Nanobody variants against the methyltransferase UbiE

The target was the ubiquinone/menaquinone biosynthesis C-methyltransferase UbiE.

Target sequence: MQQHSTPASDSDASTTHFGFQSVPENEKARKVAEVFHSVASRYDVMNDLMSGGLHRAWKAFTIGRAAIRPGMKVLDIAGGTGDLAKAFARRAGATGEVWLTDINDSMLRVGRDRLTDAGLLLPTAVCDAERLPFPSGYFDRVSVAFGLRNMTHKDRALAEMTRVLKPGGKLLVLEFSRVAKPLAPVYDWYSFNILPWLGKKVAGDEASYRYLAESIRMHPDQDTLADMMRTAGLERVQYFNLTAGVVALHEGVRLG

Starting nanobody, numbered sequentially along the chain: EVQLLESGGGEVQPGGSLRLSCAASGFSVSTTVMSWYRQAPGKQREWVSTIFIRGTTFYAESVKGRFTISRDNAKNTLYLQMSSLRAEDTAVYYCAKHYVDGDIISFRPPEYWGQGTLVTVKP

Structure prediction before any mutation:
């Protein structure tokens, strides 16, 4: 009878994607963190260059769809430097509660400092969206902007985001997605030639911006993500294509 | 230097109550974020409850309404009052201290763990 003892691995033999590379799942968070530590100090400049300034319009649309009212409890996952959390906090008011969270502590320090400079002190936590440190049914709104594509197990993250929503609460996912087919060749050329070049010239980091372009292509398209949200238990799932599908905003409601 | 020492575990009948204690040294429980976790045989360690610096408390759904986390700042001790205990609550319970950098709380691994105290709810 065969008996073969395999040496213990670090934690998981499964693989996942880091851009176009296959990496062990236990390494993806570290590799993702390396990318975002590299760009944290120049984040706004590169966002403007990557999107032609459109990211502000995409975020404004998201804020509108979130429909934040005074007193609401809001979770901003992968909130980065705090743009959405700031807008949510102003609308939720003094009786509201807005959490800024990210897996990347360097991004959160930038966001915390920016919010403090704007006169806002928000609860801020480094956490993994696949195991959110919040009780079930706590938040009126959960938002993740430009973070879901980087998560190892998107299904687990969506399940956690759904779990922490109150019945009647809404999840908003703003993320790069599949661009309309006639525009795909131009967008691909831009994504793989211009963006990494700008990243090199402005942020000194071509590799991080190549990772961005690659991670977008590995992320589920609009219909697949909508189905994943339904599988996580969200209802009334719909999405809005922004900039011809370069970005999509998905929303879903936890009904019960 | 930082030390967390759990006590209060034992055997209890279904529906019974226990109070777990976690005596802390090397830091003040009032200046950080503290949690209870548990690990049932053959399962991964799972989050149970958290108490924040300003006293807000969070609970896992499986224990909400039955367990109460609290602390006594003068005794530098964290508590978990458990009531209406069920067989599925059988586990080793761990006290944990989270890392806090200024006002940023890290929930990745807790910074320090206690050794654990066993709670057995008899079938």
């Amino acid at each position: 009878m065969q008996q073969h003892s395999t040496p213990a691995s670090d934690s998981d033999a499964s693989t996942t994607h880091f851009g176009f590379q296959s990496v062990p799942e236990n390494e993806k968070a570290r590799k993702v963190a390396e990318v975002f530590h590299s760009v944290a100090s120049r984040y706004d400049v590169m966002n403007d260059l990557m999107s032609g300034g459109l990211h502000r319009a995409w975020k404004a649309f998201t804020i509108g769809r979130a429909a934040i009212r005074p007193g609401m409890k809001v979770l901003d996952i992968a909130g980065g430097t705090g743009d959405l959390a700031k807008a949510f906090a102003r609308r939720a008011g003094a009786t509201g509660e807005v959490w800024l969270t990210d897996i990347n502590d360097s991004m959160l320090r930038v966001g915390r400092d920016r919010l403090t400079d704007a006169g806002l002190l928000l609860p801020t936590a480094v956490c993994d969206a696949e195991r959110l440190p919040f009780p079930s049914g706590y938040f009126d709104r959960v938002s993740v902007a430009f973070g879901l594509r980087n998560m190892t197990h998107k299904d687990r993250a969506l399940a956690e985001m759904t779990r922490v929503l109150k019945p009647g609460g809404k999840l908003l996912v703003l993320e790069f997605s599949r661009v309309a087919k006639p525009l795909a060749p131009v967008y691909d050329w831009y994504s793989f030639n211009i963006l990494p070049w700008l990243g090199k010239k402005v942020a000194g980091d071509e590799a991080s911006y190549r990772y961005l372009a690659e991670s977008i292509r590995m992320h589920p398209d609009q219909d697949t993500l909508a189905d994943m949200m339904r599988t996580a238990g969200l209802e009334r799932v719909q999405y809005f294509n922004l900039t011809a599908g370069v970005v999509a905003l998905h929303e879903g409601v936890r009904l019960g | 230097e930082v030390q967390l020492l759990e006590s209060g575990g034992g055997e209890v009948q279904p529906g019974g109550s226990l109070r777990l204690s976690c005596a802390a040294s090397g830091f003040s429980v009032s200046t950080t974020v503290m949690s209870w976790y548990r690990q049932a045989p053959g399962k991964q360690r799972e989050w149970v409850s958290t108490i924040f610096i300003r006293g807000t408390t969070f609970y896992a759904e499986s224990v909400k309404g039955r367990f109460t986390i609290s602390r006594d700042n003068a005794k530098n001790t964290l508590y978990l009052q458990m009531s209406s205990l069920r067989a599925e609550d059988t586990a080793v319970y761990y006290c944990a201290k989270h890392y806090v950098d200024g006002d940023i709380i890290s929930f990745r691994p807790p910074e320090y763990w206690g050794q654990g105290t066993l709670v057995t709810v008899k079938p």

All structures and binding effects here were model predictions, and experiments might show otherwise.

The first trial made the edit I105Q in the binder's CDR3, where I105 formed backbone hydrogen bonds with target T124 and V126. Predicted affinity fell sharply, and the starting design remained the running best. The variant could not be placed reliably on the target. Glutamine offers the same backbone groups, so the branched, nonpolar isoleucine side chain may have helped hold this segment against the target strand.

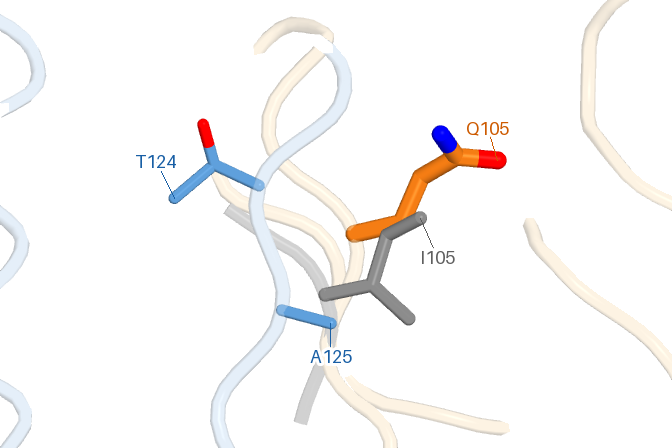
I105Q laid onto the earlier pose, with the old side chain gray, the new one orange, and target T124 and A125 blue. Here and below, any dashes link polar atoms that lie close in one sampled model; some don't hold up in repeat predictions, and the text doesn't count them.

The second trial introduced D103G in CDR3, removing an aspartate that lay against target R112 and formed a salt bridge with it. The edit was predicted to be strongly beneficial and was carried forward. G103 only grazed target T124, but in a shifted pose the backbone of binder G102 hydrogen-bonded to target R112 and binder I105 met target A125. Binder R108 approached target R131, while binder F107 lost its backbone bond to target V126. Glycine's flexibility probably let the loop settle in a way that outweighed the lost salt bridge.

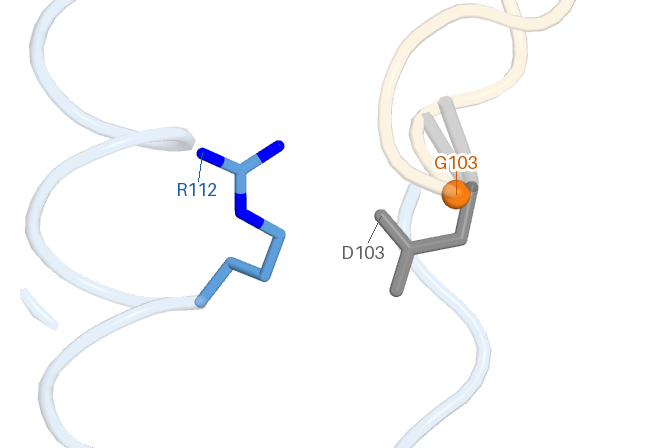
D103G beside target R112.

The third trial combined F58L/R108Q. In CDR2, F58 rested on target F134, P135 and Y138, and in CDR3, R108 lay against the like-charged target R131. The pair was computed to be unfavorable and was set aside. The pose moved, L58 kept P135 and Y138 but lost F134, and Q108 found no lasting partner. Reduced coverage of the aromatic patch was a plausible cost, although neither edit was isolated.

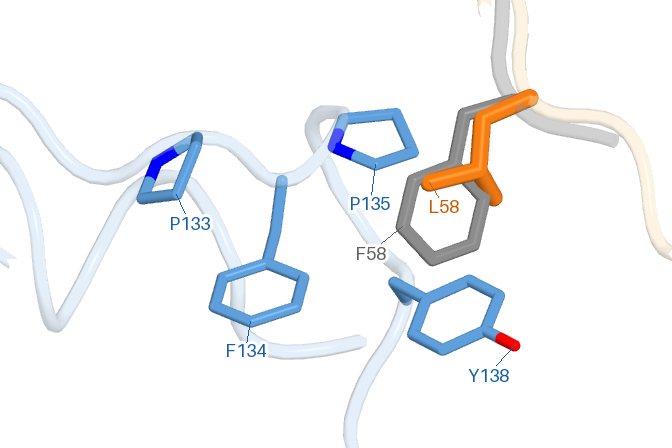
F58L with target P133, F134, P135 and Y138.

The fourth trial tested F58W/I105H. Binder F58 covered the same patch, while I105 touched target W99 and A125 and paired with the target backbone at T124 and V126. Predicted affinity dropped far below that of the running best. No dependable pose emerged, so the bulkier tryptophan, the more polar histidine or both could have been responsible.

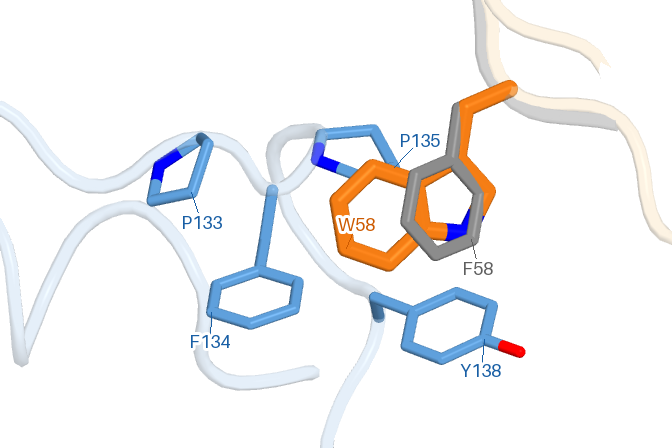
F58W laid onto the earlier pose near target P133, F134, P135 and Y138.

In the fifth trial, P110W replaced a CDR3 proline that had no persistent target contact. The edit was predicted to be deleterious and was not kept. W110 merely brushed target H4. As the pose shifted, binder W47 and E61 reached target F134 and S136, respectively, and binder F107 regained its backbone bond, but binder I105 left target W99 and A125. These mixed changes gave no clear explanation, though proline may have helped shape the loop.

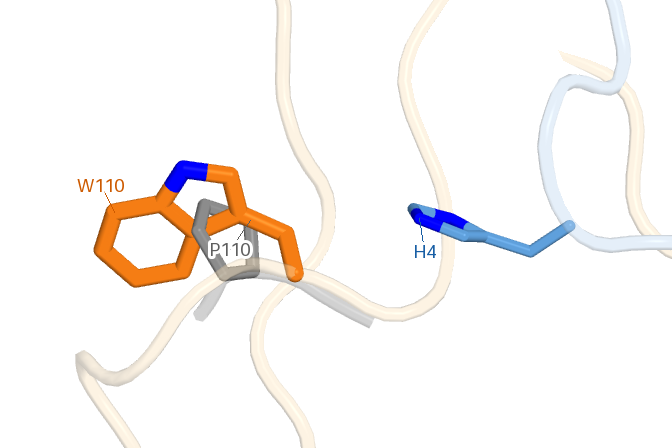
P110W near target H4, with the old binder laid onto the new pose.

The sixth trial made two CDR3 edits, R108V/P110V, replacing the arginine beside target R131 and the proline that lacked a steady partner. Together they were computed to be strongly unfavorable, leaving the running best unchanged. The binding geometry was uncertain. Loss of proline's backbone constraint would fit the preceding trial, but this pair alone could not assign the cause.

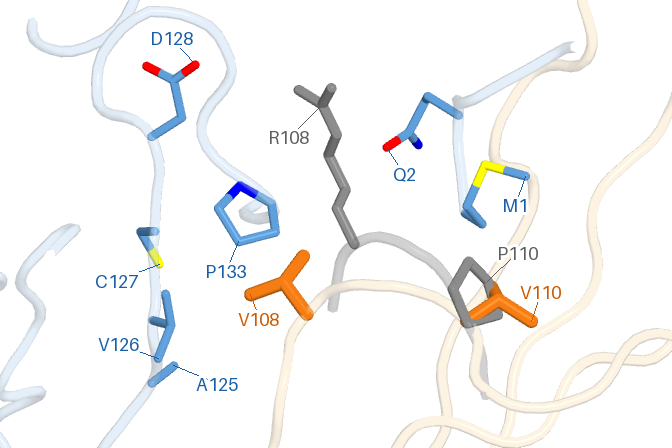
R108V/P110V laid onto the earlier pose, with target residues including V126, C127, D128 and P133.

The seventh trial paired F58D/F107L. Binder F58 lay on target F134, P135 and Y138, and F107 in CDR3 contacted target A125 and P133. Predicted affinity fell steeply, and both edits were dropped. No reliable complex was obtained. A charge on a nonpolar patch and a smaller side chain at position 107 could each have disrupted packing.

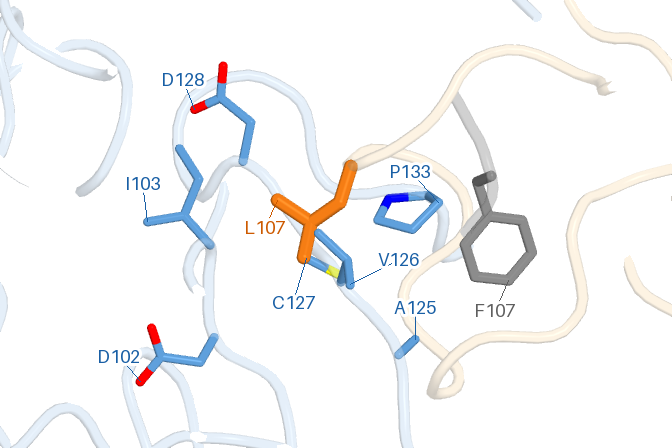
F107L laid onto the earlier pose, with target residues including A125, V126 and P133.

The eighth trial introduced T32S/R108V. T32 in CDR1 had no regular contact with the target, whereas binder R108 adjoined target R131. Predicted affinity rose, and this variant became the running best. S32 remained unengaged, while V108 nestled against target I103, C127 and D128. In the adjusted pose, framework W47 gained target P133 and F134, and target W99 was contacted by binder F58 rather than I105. Exchanging charge repulsion for compact packing plausibly helped, although a contribution from T32S could not be excluded. The result also suggested that the sixth trial's loss had involved P110V.

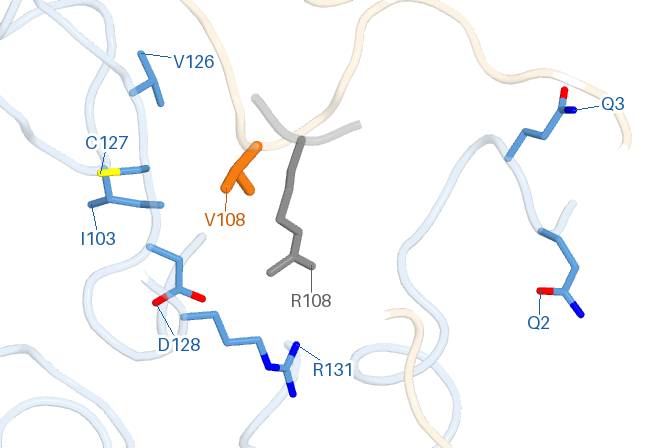
R108V with target residues including I103, C127, D128 and R131.

The ninth trial tested F58V/F107M. Binder F58 now spanned target W99, F134, P135 and Y138, while F107 touched target A125 and P133 and again shared a backbone bond with target V126. The combination was predicted to be highly deleterious and was discarded. The model gave no trustworthy placement. Both edits removed flat aromatic surfaces that probably suited this site, but their separate effects were unresolved.

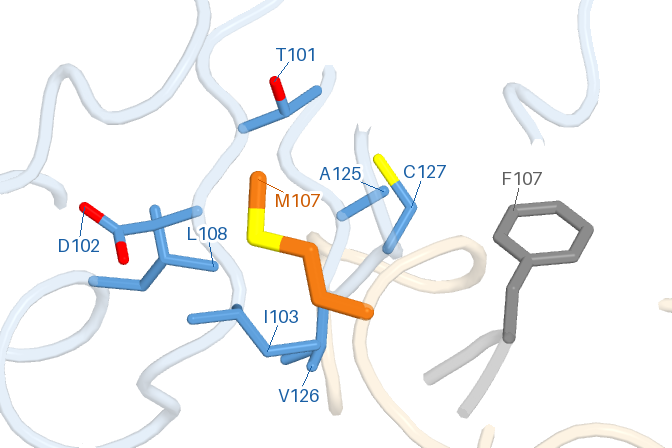
F107M laid onto the earlier pose, with target residues including I103, A125, V126 and C127.

In the tenth trial, F52Y added a hydroxyl to the CDR2 ring that leaned on target W99. This was computed to be very unfavorable, so phenylalanine stayed. Without a credible pose, contacts could not explain the loss. The hydroxyl may have lacked either room or a hydrogen-bonding partner.

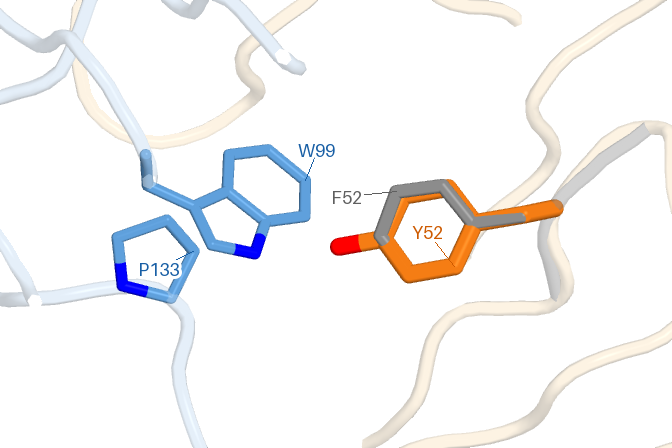
F52Y laid onto the earlier pose beside target W99 and P133.

The eleventh trial made the edit Y99K in CDR3, where the tyrosine had no sustained contact with the target. It was predicted to be beneficial and joined the running best. The pose shifted, but K99 likewise had no stable partner, so the contacts did not account for the gain. An indirect effect on loop conformation was possible.

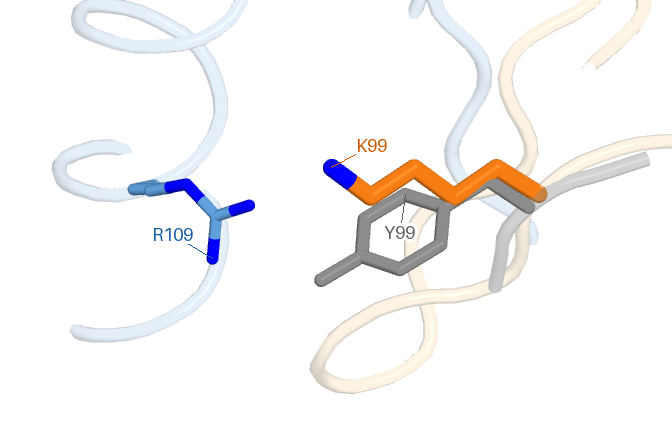
Y99K with target R109.

The twelfth trial examined F58L alone, replacing the CDR2 ring that bridged target W99, F134, P135 and Y138. Predicted affinity fell greatly, and the running best stood. In a displaced pose, leucine retained only P135. Hydrophobicity alone thus appeared insufficient, probably because the broader ring was needed to reach the surrounding aromatic residues.

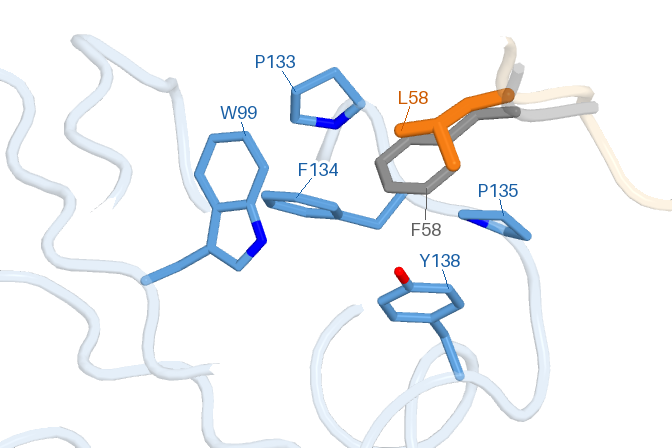
F58L with target W99, P133, F134, P135 and Y138.

In the thirteenth trial, S106W enlarged a CDR3 residue that only skimmed target V126. The edit was predicted to be neutral and was not adopted. W106 lay across target D105, R109 and V126, but the accompanying shift brought binder K99 near the like-charged target R109 and separated binder W47 from target P135. These costs may have cancelled the added packing.

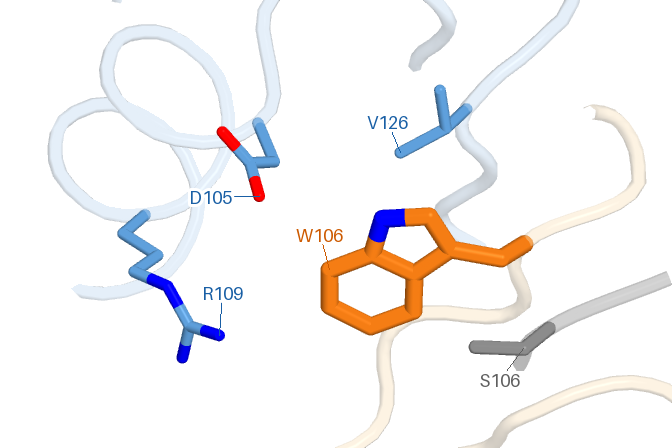
S106W with target D105, R109 and V126.

The fourteenth trial applied F58V alone, again changing the CDR2 residue seated on target W99, F134, P135 and Y138. The computed effect was strongly unfavorable, and F58 was retained. The nanobody adopted a different pose, in which valine touched only P135. As with leucine, a smaller aliphatic side chain seemed unable to span the patch.

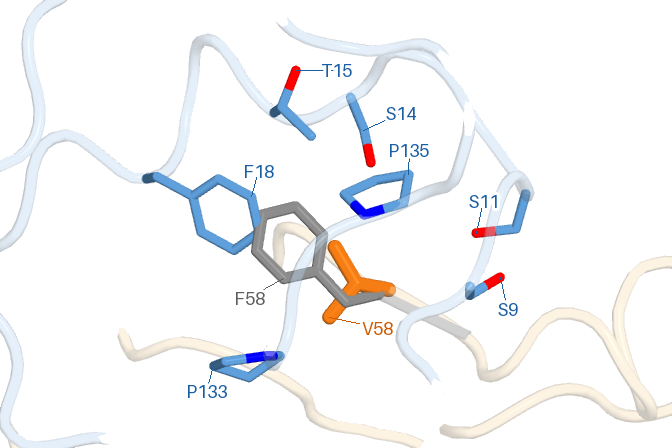
F58V with target residues including F18, P133 and P135, with the old binder laid onto the new pose.

The fifteenth trial combined D101Q/I104L in CDR3. D101 formed a salt bridge with target R109, and I104 fitted among target L108, R109 and R112 on a helix and T124 on a strand. Predicted affinity fell, so neither edit was carried forward. Q101 made a backbone hydrogen bond to R112 in place of the salt bridge, and L104 kept only L108 and R109. Lost charge pairing, reduced packing or both could have explained the decline.

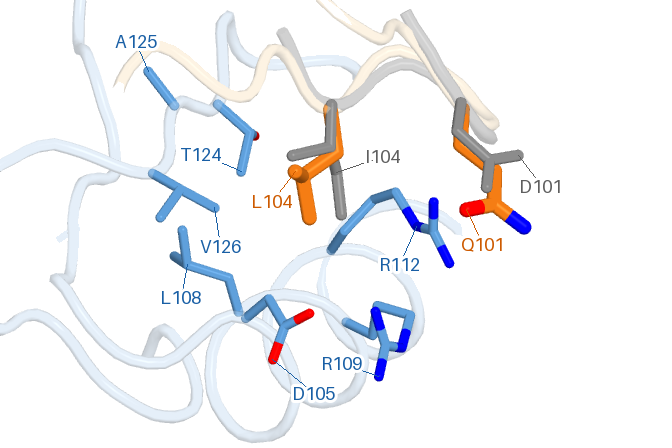
D101Q/I104L with target residues including L108, R109, R112 and T124.

The sixteenth trial placed I105Y at the CDR3 position whose backbone paired with target T124 and V126. It was predicted to be strongly deleterious relative to the running best. Tyrosine preserved those bonds and added contacts with target W99 and A125 as the pose shifted, so its own contacts did not explain the loss. Taken with the glutamine and histidine variants, this suggested that isoleucine's compact, branched shape mattered more than added surface.

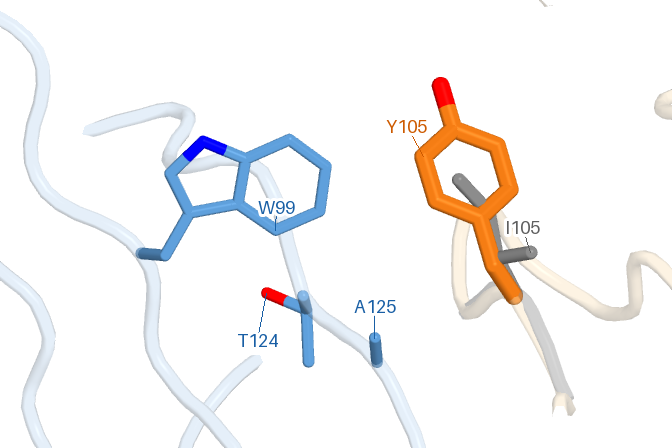
I105Y with target W99, T124 and A125.

The best design overall came from the eleventh trial and carried T32S/Y99K/D103G/R108V. Its predicted affinity was far above that of the start, and its interface was modelled with confidence.

Final sequence: EVQLLESGGGEVQPGGSLRLSCAASGFSVSTSVMSWYRQAPGKQREWVSTIFIRGTTFYAESVKGRFTISRDNAKNTLYLQMSSLRAEDTAVYYCAKHKVDGGIISFVPPEYWGQGTLVTVKP

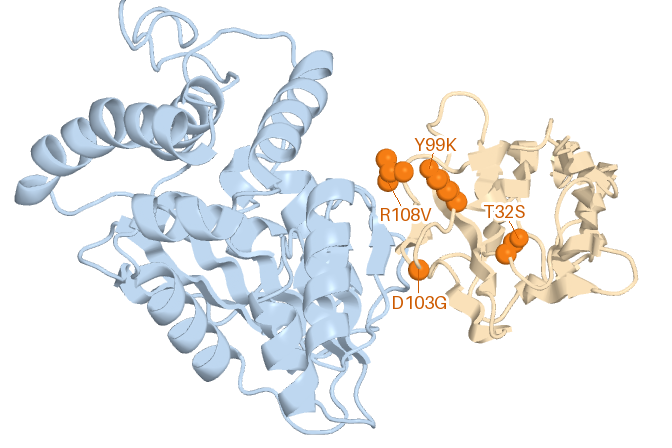
The final complex, with the target pale blue, the binder pale orange and the side chains of T32S/Y99K/D103G/R108V as orange spheres.

Overall, the predictions favored a CDR3 that paired with the target strand at T124 and V126 through the backbones of I105 and F107, with a branched aliphatic side chain at the former and, on evidence from paired edits, an aromatic one at the latter. Beside the target helix, they favored glycine at binder position 103, with the G102 backbone bonded to target R112. Acidic D101 facing target R109, nonpolar I104 between helix and strand, and a small nonpolar V108 were also preferred, though tested only in pairs of edits. Binder K99 was favored without a direct contact.

In CDR2, the predictions favored phenylalanine both at position 52, against target W99, and at position 58, across target W99, F134, P135 and Y138, with framework W47 and E61 also contacting that target loop. They argued against smaller side chains at binder position 58, a hydroxyl at 52, polar or aromatic replacements at 105 and loss of proline at 110. Extra bulk at binder positions 105 and 106 brought no predicted gain, even where it touched more of the target.